Target, a helix-turn-helix domain protein from an unclassified Pelotomaculum: MPERAILKKHREKLGLTQQQVADIASINIRQYQRFESGERRISGTSFRIGAAIADILELDVHELVYNHTVEAYLKEKKEMERLKNQSEEE

Starting antibody Fv: VH: QVQLVQSGAEVKKPGASVKVSCKASGYTFTEYYMHWVRQAPGQGLEWMGEIRPKSGTTNYNEKFKSRVTMTRDTSTSTVYMELSSLRSEDTAVYYCAREDHDIYLDLWGQGTTVTVSS VL: DIQMTQSPSSLSASVGDRVTITCRASQGSNNNVAWYQQKPGKAPKLLIYSSSNLYTGVPSRFSGSGSGTDFTFTISSLQPEDIATYYCQQMSSKTATFGQGTKLEIK

The predicted pose of the binder on its target:
């Protein structure tokens, strides 16, 4: 599920409008709407704003900020380790 | 240097169209919304609309929606505003302005004077 | 959508005076107003954003306050170079709206 859809799903589950989320997070509604449209990602904003939005929507910050980037790095690291072990046979 | 440079002054007759350009330099063109704002002589600022340079998606003030077209060319980092069916009350200075990461209009072009006279 | 009613439309003050300009939004939301200065023949210049934040490089004599529907812009000690027209602006989800402007003159 893309980040924009996760944000919308949790906001609607909590019965909050986009304006209410923006007001609680102390940001302009345009800033919030750009996250929910997918035009900007939470990882591209300040840590304060990203953390606030995650707290308001009851989301795990790590699911929003790290998972796709860290996963790619860990997959690459695991593959390099596999190749290294293969070359060390005998 | 970060700047917006607009095309030169235009003189038009009623019923014609005008197309004003706004070239961005010194920043990543597709990361910022661009707005068009006009100002008739002795009058206040009037918002005309905005364009998202990355997608080309526009959002117009209802007053102008039937006559305005905003476009962009990402290869030249340029935004265009075309206003058709010109009337004398369209005589104004037309500004492009960049929206700085959802804050407000922090960078403005020098303005383009459009004069509509018979 | 939202309309911004700015007052006064013009005002005259002496160097050193405290100057206050107000804007009222037809519908409220918090921390949602910018203030611009425009000198004759020049493009507008951003002074205050998000109702109270001073834009980089703007002198500290300029300030803004307010929330909801009522917003105030203040020059604490008027200087000769502050002769200009001042505009408030609010951005809603799909529109941007400017106040009518306040022309500030020195007595």
């Amino acid at each position: 599920m893309p980040e924009r859809a996760i944000l919308k799903k949790h906001r609607e589950k909590l019965g909050l409008t986009q304006q209410q989320v923006a007001d609680i997070a102390s940001i302009n509604i345009r800033q919030y709407q750009r996250f929910e449209s997918g035009e900007r990602r939470i990882s591209g904003t300040s840590f304060r704003i990203g953390a606030a939005i995650a707290d308001i929507l009851e989301l795990d910050v790590h699911e929003l900020v790290y998972n796709h980037t860290v996963e790619a790095y860990l997959k690459e690291k695991k593959e390099m380790e596999r190749l290294k072990n293969q070359s060390e046979e005998e | 240097q970060v700047q917006l440079v607009q095309s030169g002054a235009e003189v038009k007759k009623p019923g014609a169209s005008v197309k004003v350009s706004c070239k961005a330099s010194g920043y990543t063109f597709t990361e910022y919304y661009m707005h068009w704002v006009r100002q008739a002589p002795g009058q206040g600022l009037e918002w005309m609309g905005e364009i998202r340079p990355k997608s080309g998606t526009t959002n117009y003030n209802e007053k102008f929606k039937s006559r305005v077209t905003m476009t962009r060319d990402t290869s030249t980092s340029t935004v265009y505003m075309e206003l058709s069916s010109l009337r004398s009350e369209d005589t104004a200075v037309y500004y492009c302005a960049r929206e700085d990461h959802d804050i407000y209009l922090d960078l403005w072009g020098q303005g383009t004077t459009v004069t509509v006279s018979s | 959508d939202i309309q911004m009613t700015q007052s006064p439309s013009s005002l005259s003050a002496s160097v050193g005076d405290r100057v206050t300009i107000t804007c009222r939004a037809s519908q409220g939301s918090n921390n949602n107003v910018a203030w611009y200065q425009q000198k004759p023949g020049k493009a507008p210049k951003l002074l205050i954003y998000s109702s109270s934040n001073l834009y980089t490089g703007v002198p500290s004599r300029f300030s803004g306050s307010g929330s909801g529907t009522d917003f105030t812009f203040t020059i604490s000690s008027l200087q000769p170079e502050d002769i200009a027209t001042y505009y408030c602006q609010q951005m809603s989800s799909k529109t941007a709206t400017f106040g009518q402007g306040t022309k500030l003159e020195i007595k």

The site spans helical target residues, including R30, Q31, R34 and R48, and loop residues, including S26 to N28, E39 and R40. Numbering runs sequentially along each chain, with no antibody scheme applied. Every structure and outcome here is computed, and none is a laboratory measurement.

Light-chain S93F is computed to be unfavorable. The CDR-L3 serine rests against target I29, which might seem to suit a hydrophobic partner, but the phenylalanine variant cannot be placed reliably. The ring may be too large for this spot.

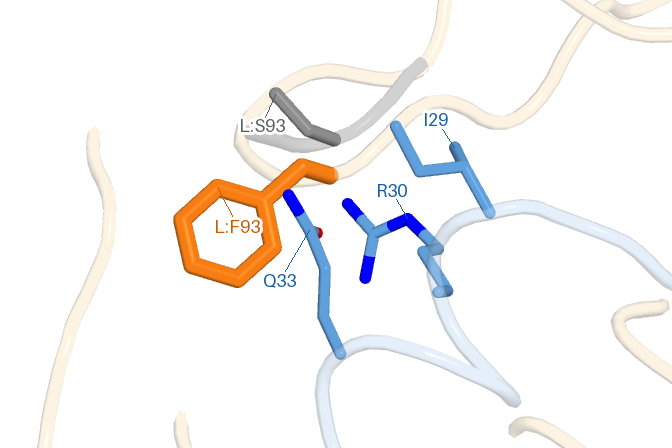
Light-chain S93F overlaid on the earlier pose near target I29, R30 and Q33, with the old side chain gray, the new one orange and target residues blue. The close-ups each come from a single predicted structure, whose polar contacts are dashed; a bond that most other predictions lack is treated as absent in the text.

Light-chain N53Y gives a better predicted binder and becomes the current lead. The CDR-L2 asparagine has no consistent target contact, whereas tyrosine just reaches target R48. Aromatic rings pair well with arginine, which may help, though the contact is light.

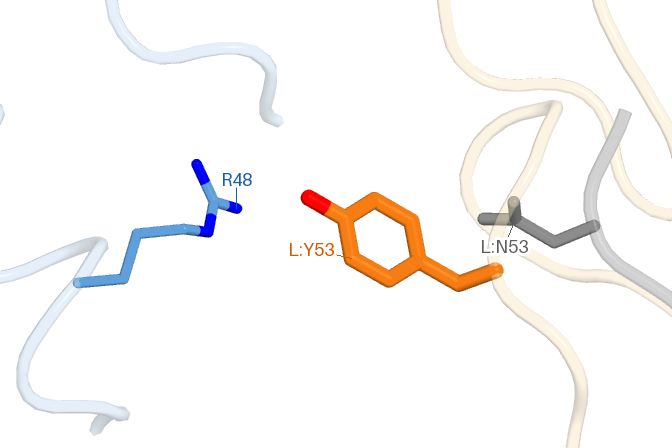
Light-chain N53Y beside target R48.

Heavy-chain Y104D is a poorer predicted binder than the current lead. This CDR-H3 tyrosine makes no lasting contact with the target, yet aspartate leaves the pose uncertain. The contacts do not explain the result.

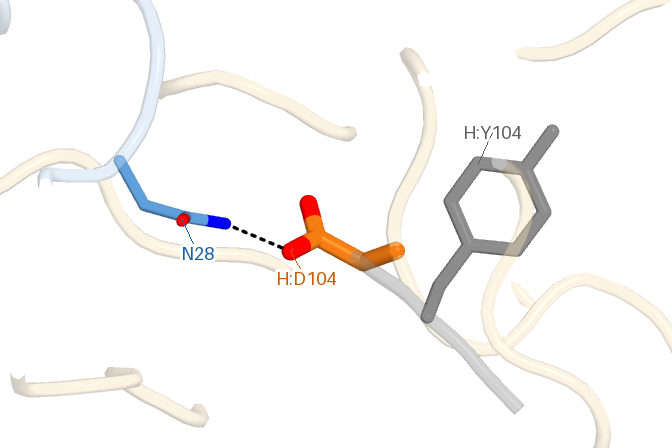
Heavy-chain Y104D with target N28.

Heavy-chain E99W and I103Q with light-chain T95H are computed to be strongly unfavorable. In the current lead, heavy-chain E99 forms salt bridges with target R30 and R34, heavy-chain I103 lies against target N28, R30 and Q31, and light-chain T95 makes a backbone hydrogen bond to R30. The variant has no dependable pose. Losing the acid is a plausible cause, but the substitutions cannot be separated.

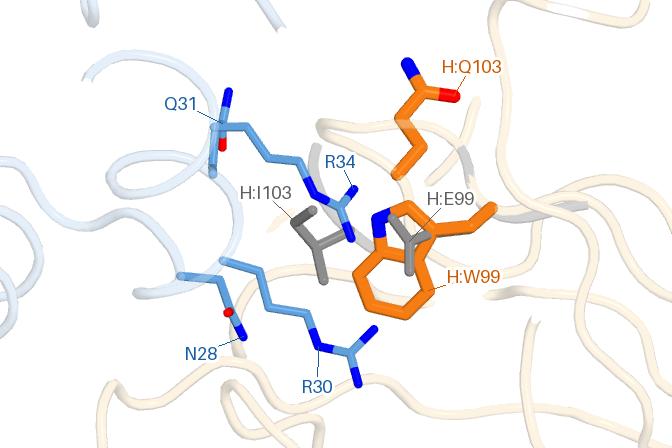
Heavy-chain I103Q and E99W overlaid on the earlier pose near target N28, R30, Q31 and R34.

Heavy-chain H101P with light-chain N32Q and M91W yields a better predicted binder, and all three carry forward. In CDR-H3, proline gives up histidine's hydrogen bond to target R40, still presses against that residue and makes a backbone hydrogen bond to target Q31. In CDR-L1, the longer glutamine extends its packing from target I27 and N28 to S26, but drops a bond to the N28 backbone. In CDR-L3, tryptophan covers target N28 and R30, where methionine packs against R30 and bonds to N28 through its backbone.

Nearby, heavy-chain D102 trades a hydrogen bond to target Q31 for one to T45 and a salt bridge with R40. Heavy-chain I103 leaves target N28 and R30, and heavy-chain R52 approaches the like-charged target R34. The gain belongs to the set as a whole.

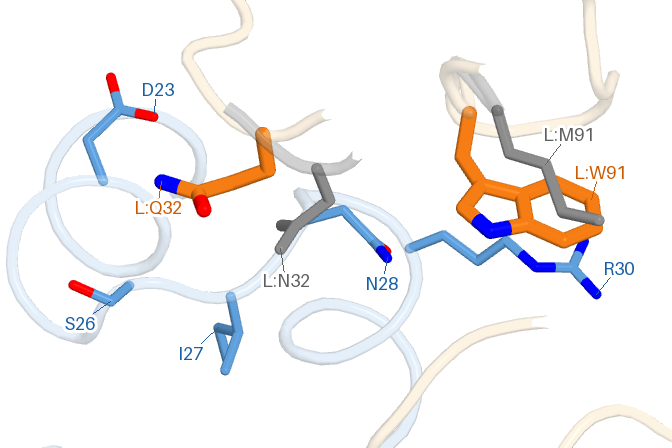
Light-chain N32Q and M91W with target D23, S26, I27, N28 and R30.

Heavy-chain Y33L, P101R and Y104D together are computed to be unfavorable. In CDR-H1, Y33 lies against target R34 and E39 and hydrogen-bonds to E39, while leucine only grazes target R30 and R34. Arginine at heavy-chain 101 packs against target R40 and bonds to it through the backbone, but brings like charges together. Either residue at heavy-chain 104 merely brushes target N28. New light-chain backbone bonds to target D23 and R30 accompany a lost one to Q19, and no single substitution can be blamed.

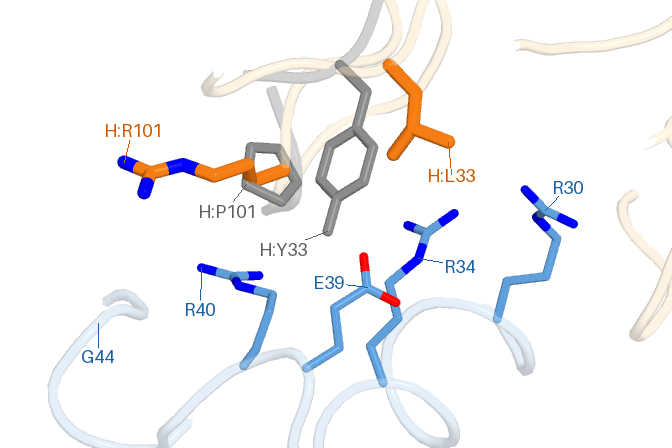
Heavy-chain P101R and Y33L with target R30, R34, E39, R40 and G44.

Heavy-chain Y33L alone makes a much poorer predicted binder, with no reliable pose. Leucine has neither the flat ring that lies against target R34 nor the hydroxyl that can bond to E39, so tyrosine probably matters for both shape and polarity.

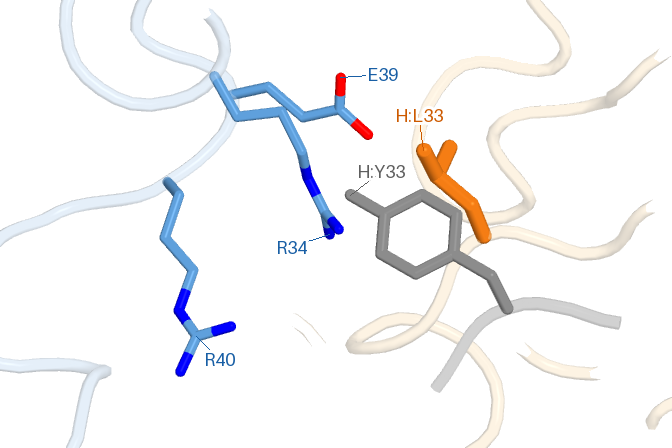
Heavy-chain Y33L with target R34, E39 and R40.

Light-chain S29I is computed to be highly unfavorable. The CDR-L1 serine sits against target Q19 and makes a backbone hydrogen bond to it, whereas isoleucine holds no consistent contact. The pose shifts, and although new contacts form with target R34 and D23, heavy-chain E99 loses its salt bridge to R34 and light-chain Q32 leaves target N28. A branched hydrophobic side chain may fit this polar edge badly.

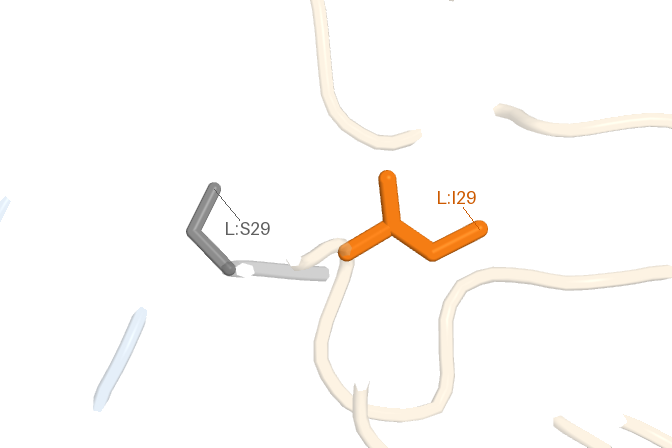
Light-chain S29I, with the old binder overlaid on the new pose and no target residue close enough to draw.

With heavy-chain Y104L, the design is a poorer predicted binder. Tyrosine only skims target N28, while leucine packs against target Q31, and heavy-chain R52 moves away from target R34. Both changes look helpful, so the contacts leave the outcome unexplained.

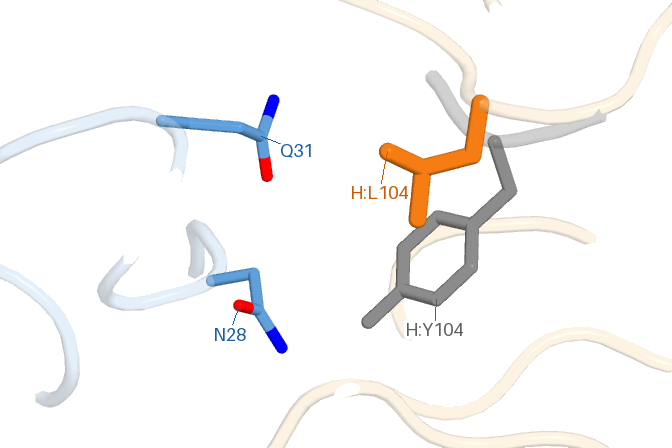
Heavy-chain Y104L with target N28 and Q31.

Light-chain S50Y is computed to be unfavorable. The CDR-L2 serine hydrogen-bonds to the backbone of target S26. Tyrosine instead lies against target I27 and Q31 and bonds to Q31, while light-chain Q32 loses its packing on S26. The small residue's close fit to the target loop seems to be worth more than the ring's added surface.

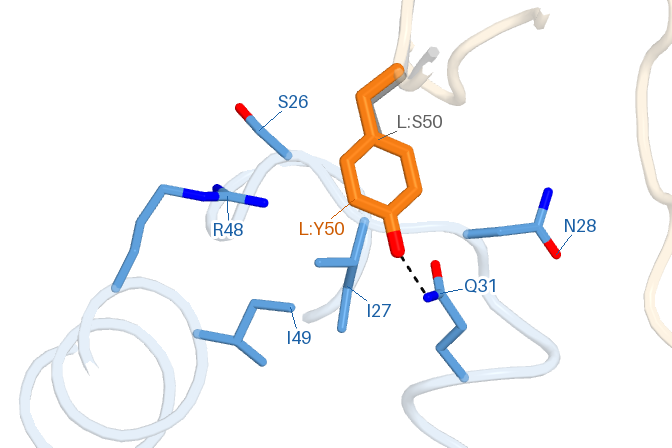
Light-chain S50Y with target S26, I27, N28, Q31, R48 and I49.

Heavy-chain P101H, which restores the starting residue, gives a far poorer predicted binder. Proline bonds to target Q31 through its backbone and rests against R40, but with histidine the complex cannot be modelled with confidence. This isolates proline's value in the current lead, where its rigidity may help shape CDR-H3.

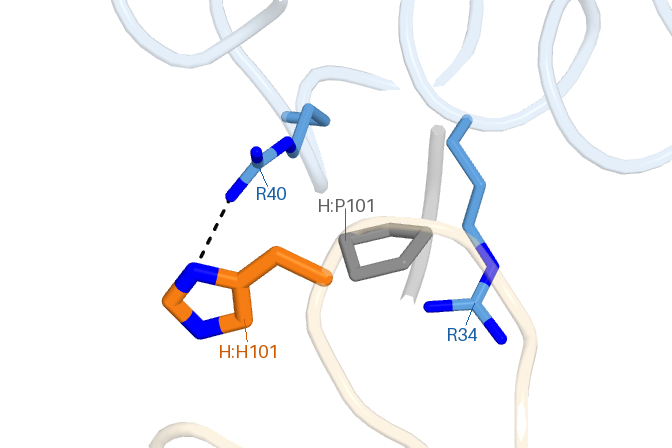
Heavy-chain P101H with target R34 and R40.

Heavy-chain Y104W with light-chain Y53I and S93G is computed to be unfavorable. Tryptophan adds only a faint touch on target Q31 to that on N28. Light-chain Y53, which in the current lead packs against and hydrogen-bonds to target R48, gives way to an isoleucine with no stable contact. Glycine loses serine's hydrogen bond to target Q33 and just grazes R30. These losses may outweigh new light-chain bonds to target N28, though none is tested alone.

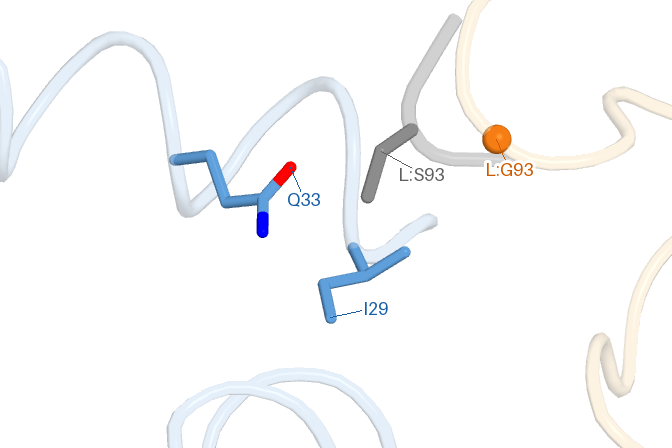
Light-chain S93G with target I29 and Q33.

Heavy-chain E50Y is a much poorer predicted binder. The CDR-H2 glutamate forms a salt bridge with target R30, and the tyrosine variant has no trustworthy pose. Removing the countercharge and adding bulk could both contribute.

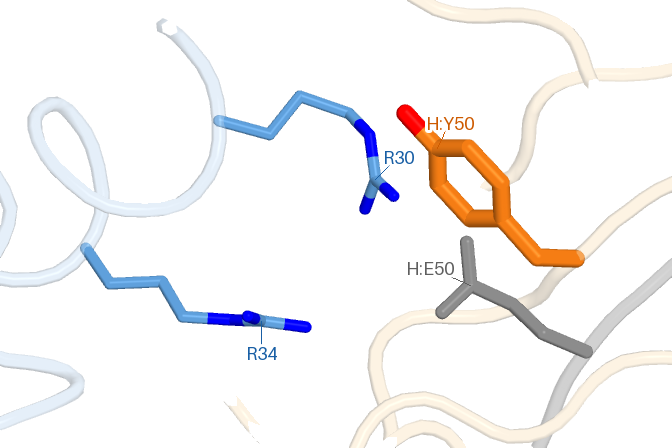
Heavy-chain E50Y with target R30 and R34.

For heavy-chain D102Y, the computed effect is strongly unfavorable. Aspartate forms a salt bridge with target R40, hydrogen-bonds to T45 and the S46 backbone, and nestles against T45 and I49. With tyrosine the placement becomes uncertain, probably because a large neutral ring cannot replace a compact acid in this polar network.

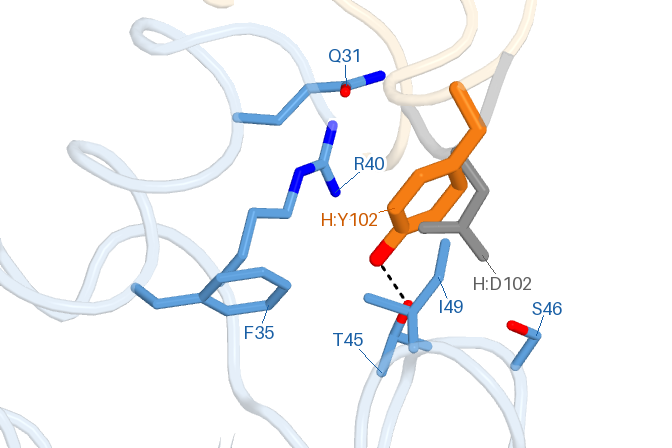
Heavy-chain D102Y with target Q31, F35, R40, T45, S46 and I49.

Heavy-chain Y104D, applied to the current lead, gives a far better predicted binder and is carried forward. Both tyrosine and aspartate only brush target N28, so direct contacts do not explain the gain. The same substitution is unfavorable before heavy-chain H101P and light-chain N32Q and M91W are present. Extra negative charge may suit this arginine-rich site, but apparently only with the right surrounding loops.

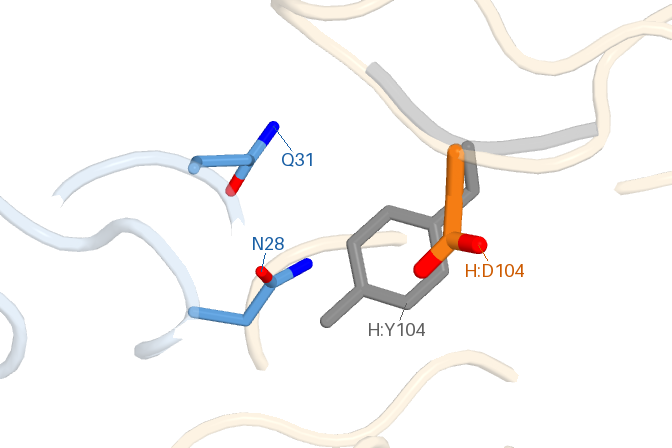
Heavy-chain Y104D with target N28 and Q31.

Heavy-chain E99Q and I103N with light-chain Q32N are computed to be very unfavorable, and no reliable pose emerges. Glutamine removes the charge that pairs heavy-chain E99 with target R34. Heavy-chain I103 has only a glancing contact with target Q31 to lose, while light-chain Q32, which lies along target S26 to N28, is shortened. The lost charge is again a suspect, though not isolated.

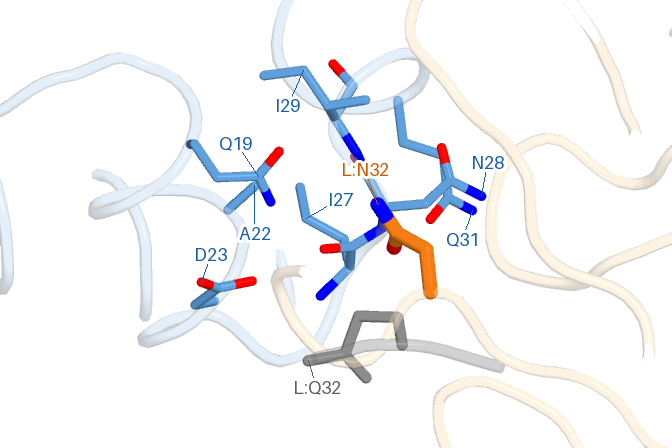
Light-chain Q32N overlaid on the earlier pose near target Q19, A22, D23, I27, N28, I29 and Q31.

The best design overall carries heavy-chain H101P and Y104D and light-chain N32Q, N53Y and M91W. It is a far better predicted binder than the start, and its interface is modelled with confidence.

Final Fv: VH: QVQLVQSGAEVKKPGASVKVSCKASGYTFTEYYMHWVRQAPGQGLEWMGEIRPKSGTTNYNEKFKSRVTMTRDTSTSTVYMELSSLRSEDTAVYYCAREDPDIDLDLWGQGTTVTVSS VL: DIQMTQSPSSLSASVGDRVTITCRASQGSNNQVAWYQQKPGKAPKLLIYSSSYLYTGVPSRFSGSGSGTDFTFTISSLQPEDIATYYCQQWSSKTATFGQGTKLEIK

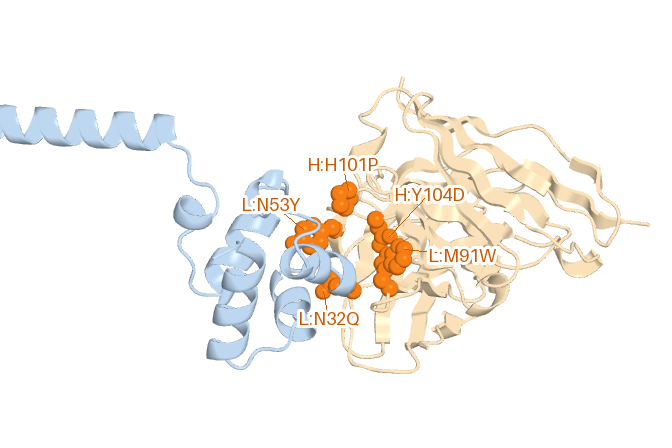
The whole final complex, with the target pale blue, the binder pale orange and side chains that differ from the start as orange spheres.

Against this target, the predictions favor acids facing the arginines: heavy-chain E50 at R30, D102 at R40 and, on evidence from combined substitutions, E99 at R34. They also favor heavy-chain Y33 across target R34 and E39, with heavy-chain R52 pairing with E39. In CDR-H3 they prefer proline at 101 and, in the final loop context, aspartate at 104.

On the light chain, the favored design places Y53 against target R48, and Q32 and W91, introduced together, along target S26 to R30. Small polar serines suit light-chain 29, 50 and 93, which meet target Q19, S26 and Q33. The predictions argue against enlarging those serines, exchanging the acids for aromatics or replacing heavy-chain Y33 with leucine, and added packing alone does not ensure a better predicted binder.